Student: The target is a translation elongation factor EFTu-like domain-containing protein.

Target sequence: MPSGASLEEVGIITHYFPKVYAAVVKLTKGSLSVGDKIVIKGHTSDFKEKVESIQLDHAPIQKAEQGAEIGLKVKSKVREHDVVYKILT

Starting minibinder: SPEEEKLKFFFGAIEDLIDAYIEDRELFRKKLKKYIKETKEKGISVKRFLRYLGIMMNYLKELMNQ

A model of the two together, with the target as the first chain:
Amino acid sequence: MPSGASLEEVGIITHYFPKVYAAVVKLTKGSLSVGDKIVIKGHTSDFKEKVESIQLDHAPIQKAEQGAEIGLKVKSKVREHDVVYKILT
Amino acid sequence: SPEEEKLKFFFGAIEDLIDAYIEDRELFRKKLKKYIKETKEKGISVKRFLRYLGIMMNYLKELMNQ
């Protein structure tokens, strides 16, 4: 990972559903698009993943704007209040 | 607090419904009716409850179709 990579905080995890490997993210500070690379960080979480899908209102969408509550697949456990960052290139 | 108890109910009910769907579709239907009634009684938006449930059910169905 190059030192000095820019991270934009976009939101927080509000709940994790372990049986479906998915979380709800509240986009408190920014937007998120399918294809974005993100970091999820918290006390026990620190991992990267690519956003493969975003769920809003029972449907997949390509982009979610600030203020939305979305479903997001996560490859590792997350916890309430973990922070979601978008990796800027 | 009363709001914390509503959130515990909200997410707990969705998790229980996911478990029920995996175990027995008729159990899921019975619990769904119960949880919708209870959601309404607690003053929680049924629309928001069904939205979150729908998101999680979509992911569950993806996993089950793999």

The structures and binding outcomes here are all computed predictions, with no measurements behind them.

Should I expect Glu15Trp in the binder to leave binding intact, or change it?

Tutor: Change it, for the worse, by prediction. Glu15, in the binder's first helix, hydrogen-bonds to target His15 and rests against target Phe17. Tryptophan lies against target Pro18 and Lys19 instead, and binder Phe11 and Ile14 also lose touch with Phe17, which may outweigh the contacts gained elsewhere. The starting sequence remains our template, the best design so far and the one each mutation is made on.

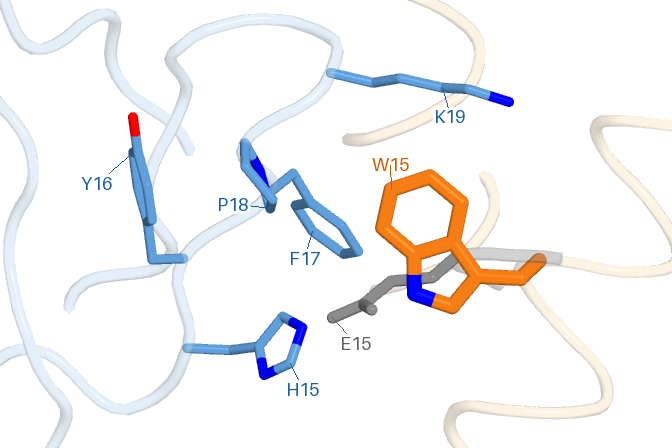
Glu15Trp beside target His15, Phe17, Pro18 and Lys19, with the old side chain gray, the new one orange and target residues blue. The close-ups each come from a single predicted structure, whose polar contacts are dashed; the text follows the consensus of the predictions, so the two can differ.

Student: How is the thermodynamic favourability of binding affected by Glu15Asp?

Tutor: It is predicted to go down. The shorter acid still reaches target His15 and Phe17, while Phe17 exchanges its contact with binder Phe11 for one with Ile18. These small shifts don't clearly explain the loss. Glu15 stays.

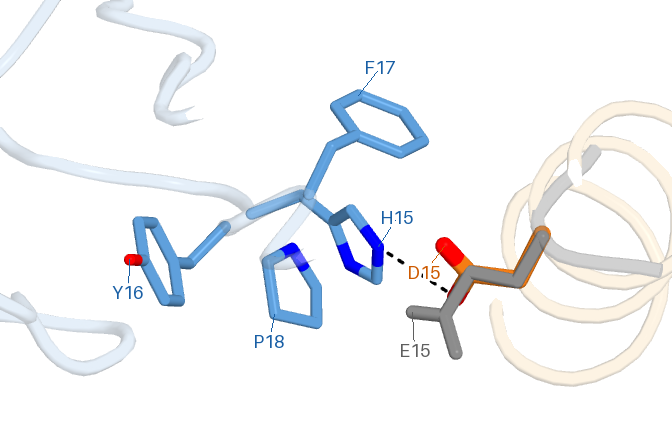
Glu15Asp with target His15 and Phe17.

Student: How would binding shift if the binder took on Tyr59Ile and Leu63Phe?

Tutor: It would be expected to weaken. In the third helix, Tyr59 nestles among target Val20, Ala22, Gln55 and Gly71 to Lys73, hydrogen-bonding to the backbone of Gly71 and Leu72. Isoleucine keeps only part of that packing and cannot make those bonds. Phenylalanine gives up Leu63's contacts with target Val20 and Tyr21 and just grazes Lys73. Either mutation could contribute, and neither is kept.

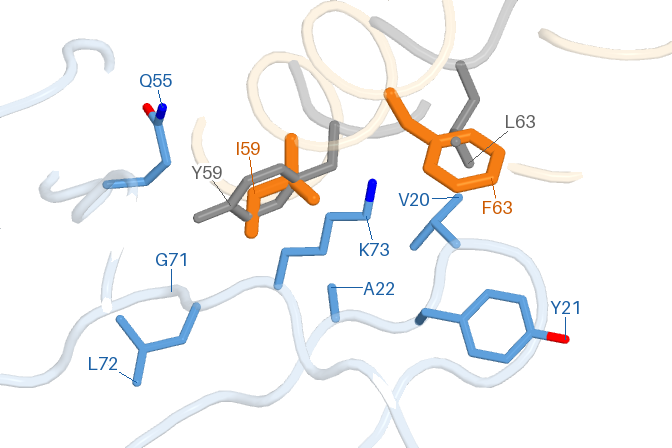
Tyr59Ile and Leu63Phe with target Val20, Tyr21, Gly71, Leu72 and Lys73.

Student: I'm thinking about Arg51Asn. Is it worth it?

Tutor: Probably, yes. A gain in binding is predicted. Arg51, in the third helix, lies against target Asp57 and forms a salt bridge with it, whereas asparagine offers Asp57 a hydrogen bond. A neutral partner seems acceptable to this acid, though the contacts don't say why it does better here. Asn51 joins the template.

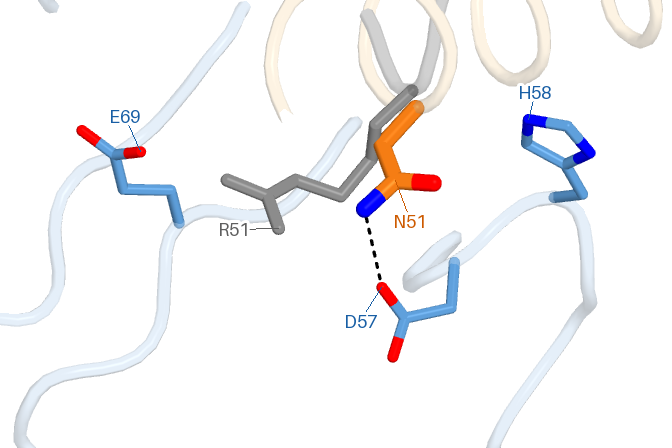
Arg51Asn with target Asp57, His58 and Glu69.

Student: Should I expect Tyr59Ile alone to change binding?

Tutor: Yes, the prediction is far worse. Isoleucine still touches target Ala22, Gln55, Gly71 and Lys73, but loses Val20, Leu72 and the hydrogen bond to the Gly71 backbone. This suggests that being hydrophobic is not enough, and that the site favors tyrosine's long ring and polar tip. Tyr59 stays.

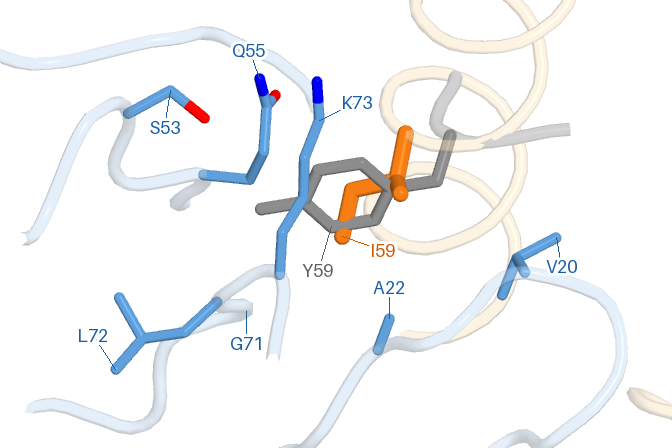
Tyr59Ile with target Val20, Ala22, Gln55, Gly71 and Leu72.

Student: What does Ile55Met do to the favourability of binding?

Tutor: It goes up in the prediction. Ile55, in the third helix, leans on target Gln55. Methionine keeps that contact, reaches target His58 and adds a backbone hydrogen bond to Gln55. Its longer, unbranched side chain may follow this surface more easily. Met55 is carried forward.

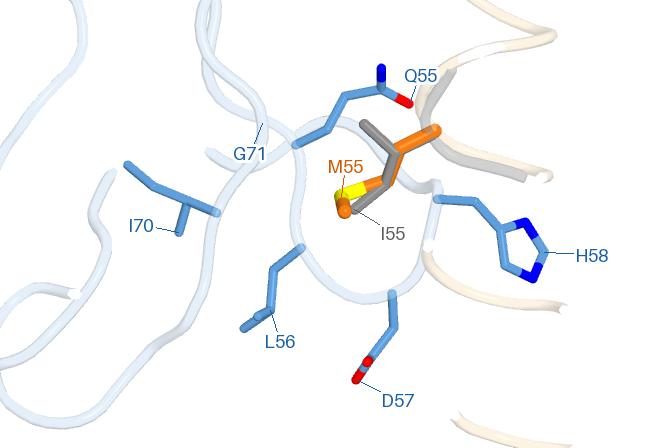
Ile55Met with target Gln55 and His58.

Student: How would binding shift with Leu60Arg and Leu63Pro?

Tutor: It is predicted to weaken greatly. Arginine still meets target Val20, as Leu60 does, but brings a charge to a nonpolar spot. Proline loses Leu63's hold on target Val20 and Tyr21 and may distort the end of the helix. The salt bridge from binder Glu62 to target Lys73 also goes. The blame can't be divided, and both leucines stay.

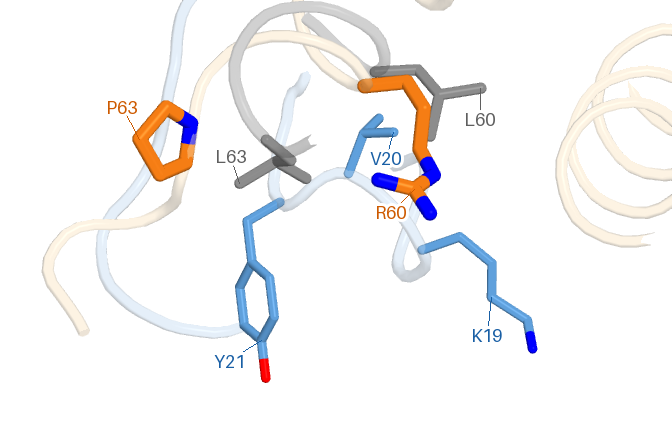
Leu60Arg and Leu63Pro with target Lys19, Val20 and Tyr21.

Student: Are Gly54Thr and Tyr59Asn worth making together?

Tutor: Probably not; binding is predicted to fall steeply. Threonine settles against target His58, which glycine only brushes. Asparagine, however, retains just target Val20 from tyrosine's site, with no bonds to the backbone, and binder Met55 loses its bond to target Gln55 and its contact with His58. Losing tyrosine is a plausible cause, but threonine's share is unknown. The template is unchanged.

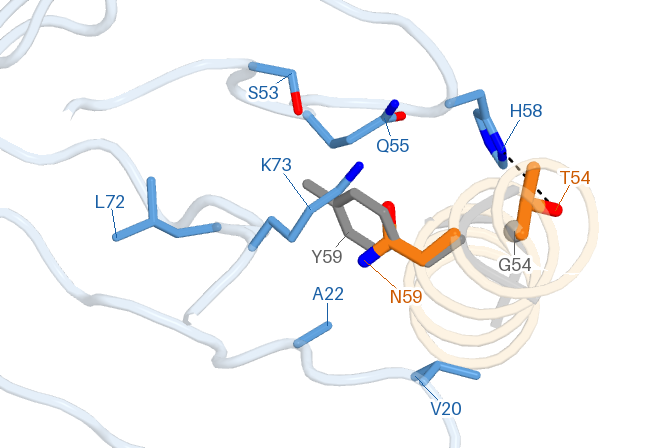
Gly54Thr and Tyr59Asn with target Val20, Gln55, His58 and Leu72.

Student: Would Tyr59Gln leave binding intact?

Tutor: No, expect it to be much worse. Glutamine touches target Val20 and Ala22 but misses the Gly71 to Lys73 strand, and binder Glu62 loses its salt bridge to that lysine. A flexible amide apparently cannot replace a ring that both fills the site and holds a hydroxyl in place. We keep Tyr59.

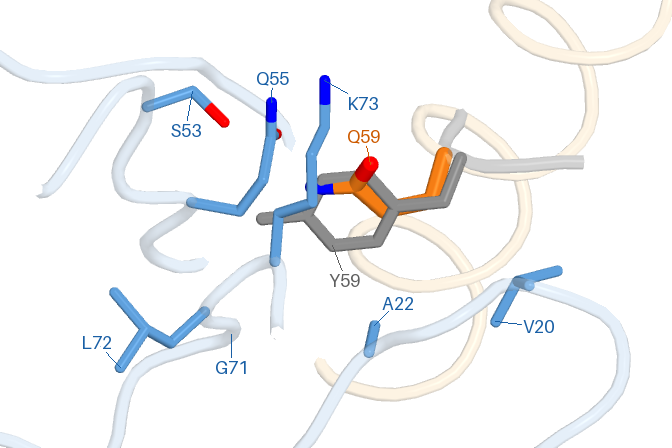
Tyr59Gln with target Val20, Ala22, Gly71, Leu72 and Lys73.

Student: How is the favourability of binding affected by Glu15Ser?

Tutor: It is about the same, as computed. Serine only skims target His15 and Phe17, so glutamate's hydrogen bond to His15 looks dispensable. Aspartate keeps that bond and fares worse, so the bond alone is a poor guide to this position. The template retains Glu15.

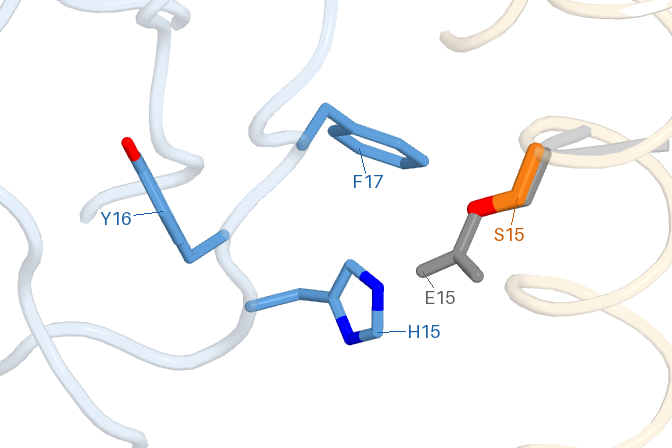
Glu15Ser with target His15, Tyr16 and Phe17.

Student: How would binding shift if the binder took on Asn51Tyr?

Tutor: It would likely weaken, according to the prediction. Asn51 hydrogen-bonds to target Asp57 and sits against Asp57 and His58. Tyrosine lies along target Leu56 and Asp57 and makes hydrogen bonds involving backbone atoms with Asp57, His58 and Glu69. That looks richer, so the contacts don't explain the decline. Asn51 stays.

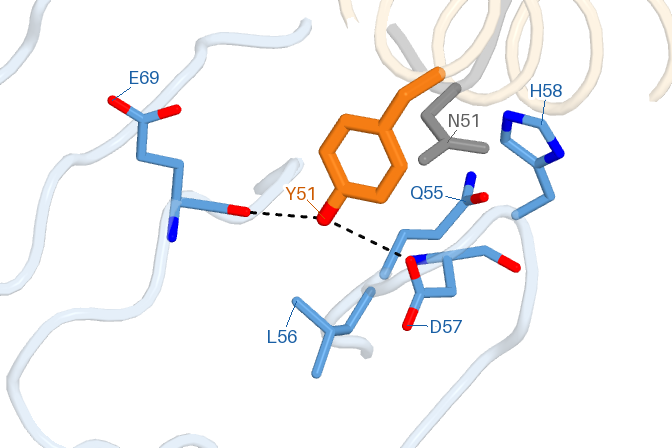
Asn51Tyr with target Leu56, Asp57, His58 and Glu69.

Student: What about Ile36Leu? Is it worth it?

Tutor: Not for binding; little change is expected. This position is in the second helix, and neither side chain makes lasting contact with the target, which probably explains the indifference. Ile36 stays.

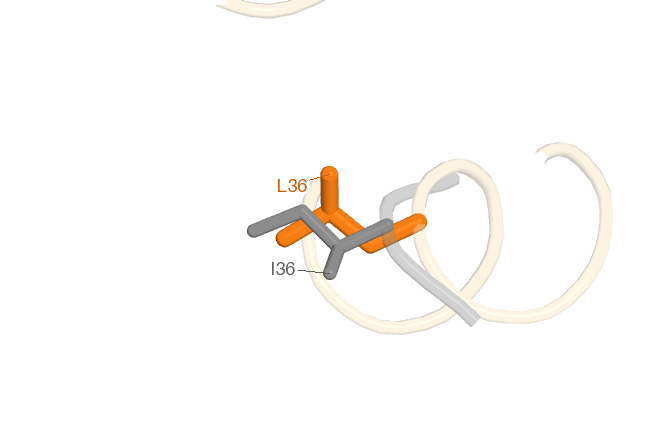
Ile36Leu, with no target residue near enough to draw.

Student: Should I expect Tyr52Leu to leave binding intact, or change it?

Tutor: Expect a change for the better. Tyr52, in the third helix, rests on target Val24 and Glu69 and hydrogen-bonds to Glu69. Leucine gives up the bond but keeps both neighbours and adds target Phe17. Binder Phe11 gains target Thr14 and binder Met56 gains target Ala22, while Met55 trades its target His58 contact and Gln55 bond for contact with Leu56. A better nonpolar fit may outweigh the lost hydrogen bonding. Leu52 enters the template.

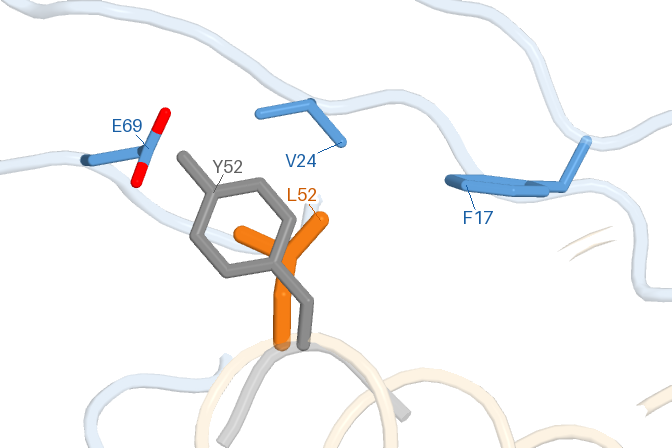
Tyr52Leu with target Phe17, Val24 and Glu69.

Student: How does Leu60Ser affect the thermodynamics of binding?

Tutor: Predicted favourability drops sharply. Leu60 presses against target Val20, which the small, polar serine hardly reaches, and binder Ile18 loses Val20 too. Leucine probably holds a hydrophobic cluster together around that valine, and it stays.

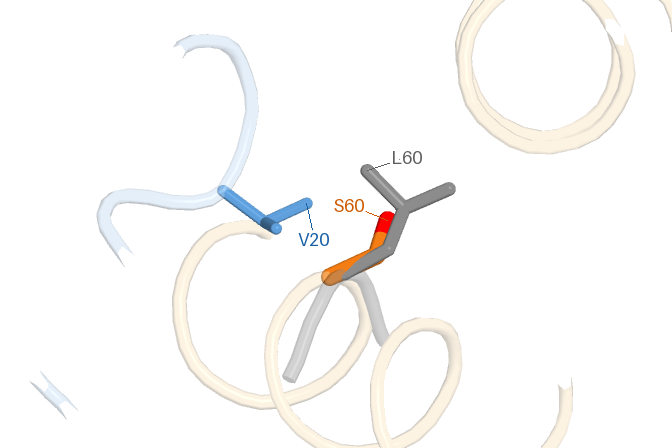
Leu60Ser with target Val20.

Student: How would binding shift if Leu60Ser came with Glu62Arg?

Tutor: It is predicted to be far weaker than the template's. Serine again leaves target Val20 with little contact. Arginine removes Glu62's salt bridge to target Lys73 and finds no stable partner on the target. Leu60Ser is already very costly alone, so arginine's own effect is unclear. Neither is kept.

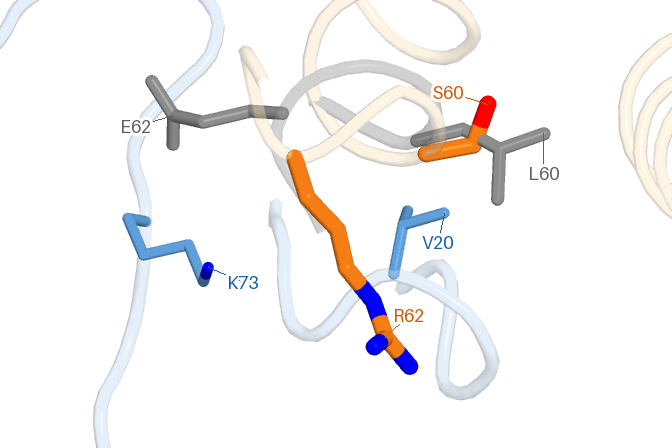
Leu60Ser and Glu62Arg with target Val20 and Lys73.

Student: I'm considering Met55Leu. Is it worthwhile?

Tutor: Probably not; a large fall in binding is predicted. In this template Met55 touches target Gln55, Leu56 and Ile70. Leucine misses Ile70, while binder Ile18 loses target Val20 and binder Leu52 loses target Glu69. Since isoleucine also trails methionine, reach and lack of branching seem to matter. Met55 stays.

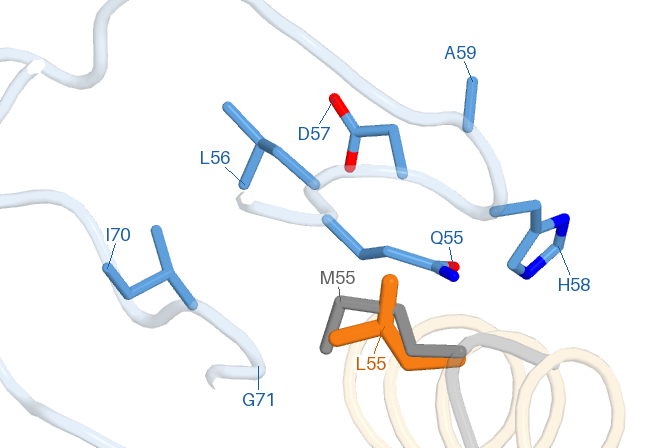
Met55Leu with target Gln55, Leu56 and Ile70.

Student: Should I expect Ile44Tyr with Asn51Arg to change binding?

Tutor: Yes, for the better, in the prediction. Arginine replaces asparagine's hydrogen bonds to target Asp57 and His58 with a salt bridge to Asp57, and binder Phe11 gains target Val24. Position 44, in a binder loop, has no lasting target contact before or after. Asparagine beats arginine in the earlier template, so the gain could reflect Tyr44 or the changed surroundings, and neither mutation can take the credit alone. Both are kept.

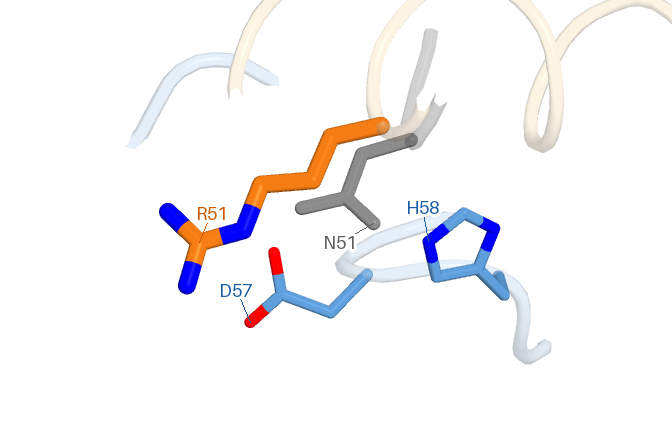
Asn51Arg with target Asp57 and His58.

Student: Which design is best overall?

Tutor: That one. It differs from the start by Ile44Tyr, Tyr52Leu and Ile55Met, with arginine back at 51. Its predicted binding is far better than the start's, and its interface is modelled with confidence.

Its sequence: SPEEEKLKFFFGAIEDLIDAYIEDRELFRKKLKKYIKETKEKGYSVKRFLRLLGMMMNYLKELMNQ

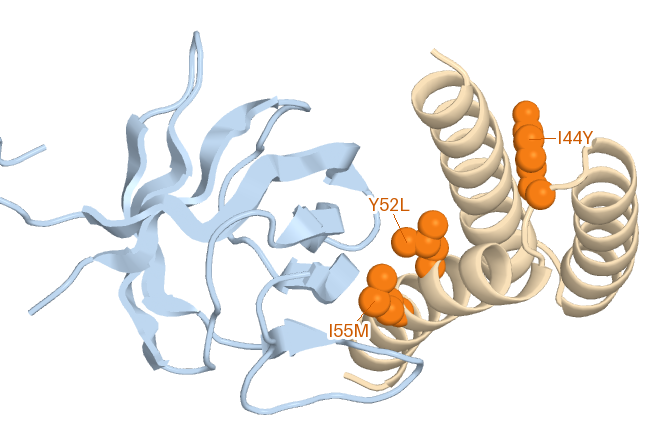
The whole final complex, with the target pale blue, the binder pale orange and side chains that differ from the start as orange spheres.

Student: So what does this target want from a binder?

Tutor: The predictions favor an interface carried by the binder's third helix. They want tyrosine at 59, lying by target Val20 and Ala22 and bonding to the backbone around Gly71, and leucine at 60 against Val20. They prefer methionine at 55, reaching target Gln55 and Ile70, and leucine over tyrosine at 52, by target Val24. Binder Leu63 covers target Val20 and Tyr21, while Phe11, Ile14 and Ile18 of the first helix gather around target Phe17, though none of these is varied alone.

At binder position 51, arginine or asparagine can partner target Asp57, and tyrosine does worse than asparagine. At 15, glutamate and serine are favored over aspartate and tryptophan. Above all, the predictions argue against replacing Tyr59, putting a branched side chain at 55 or serine at 60, and combining arginine at 60 with proline at 63.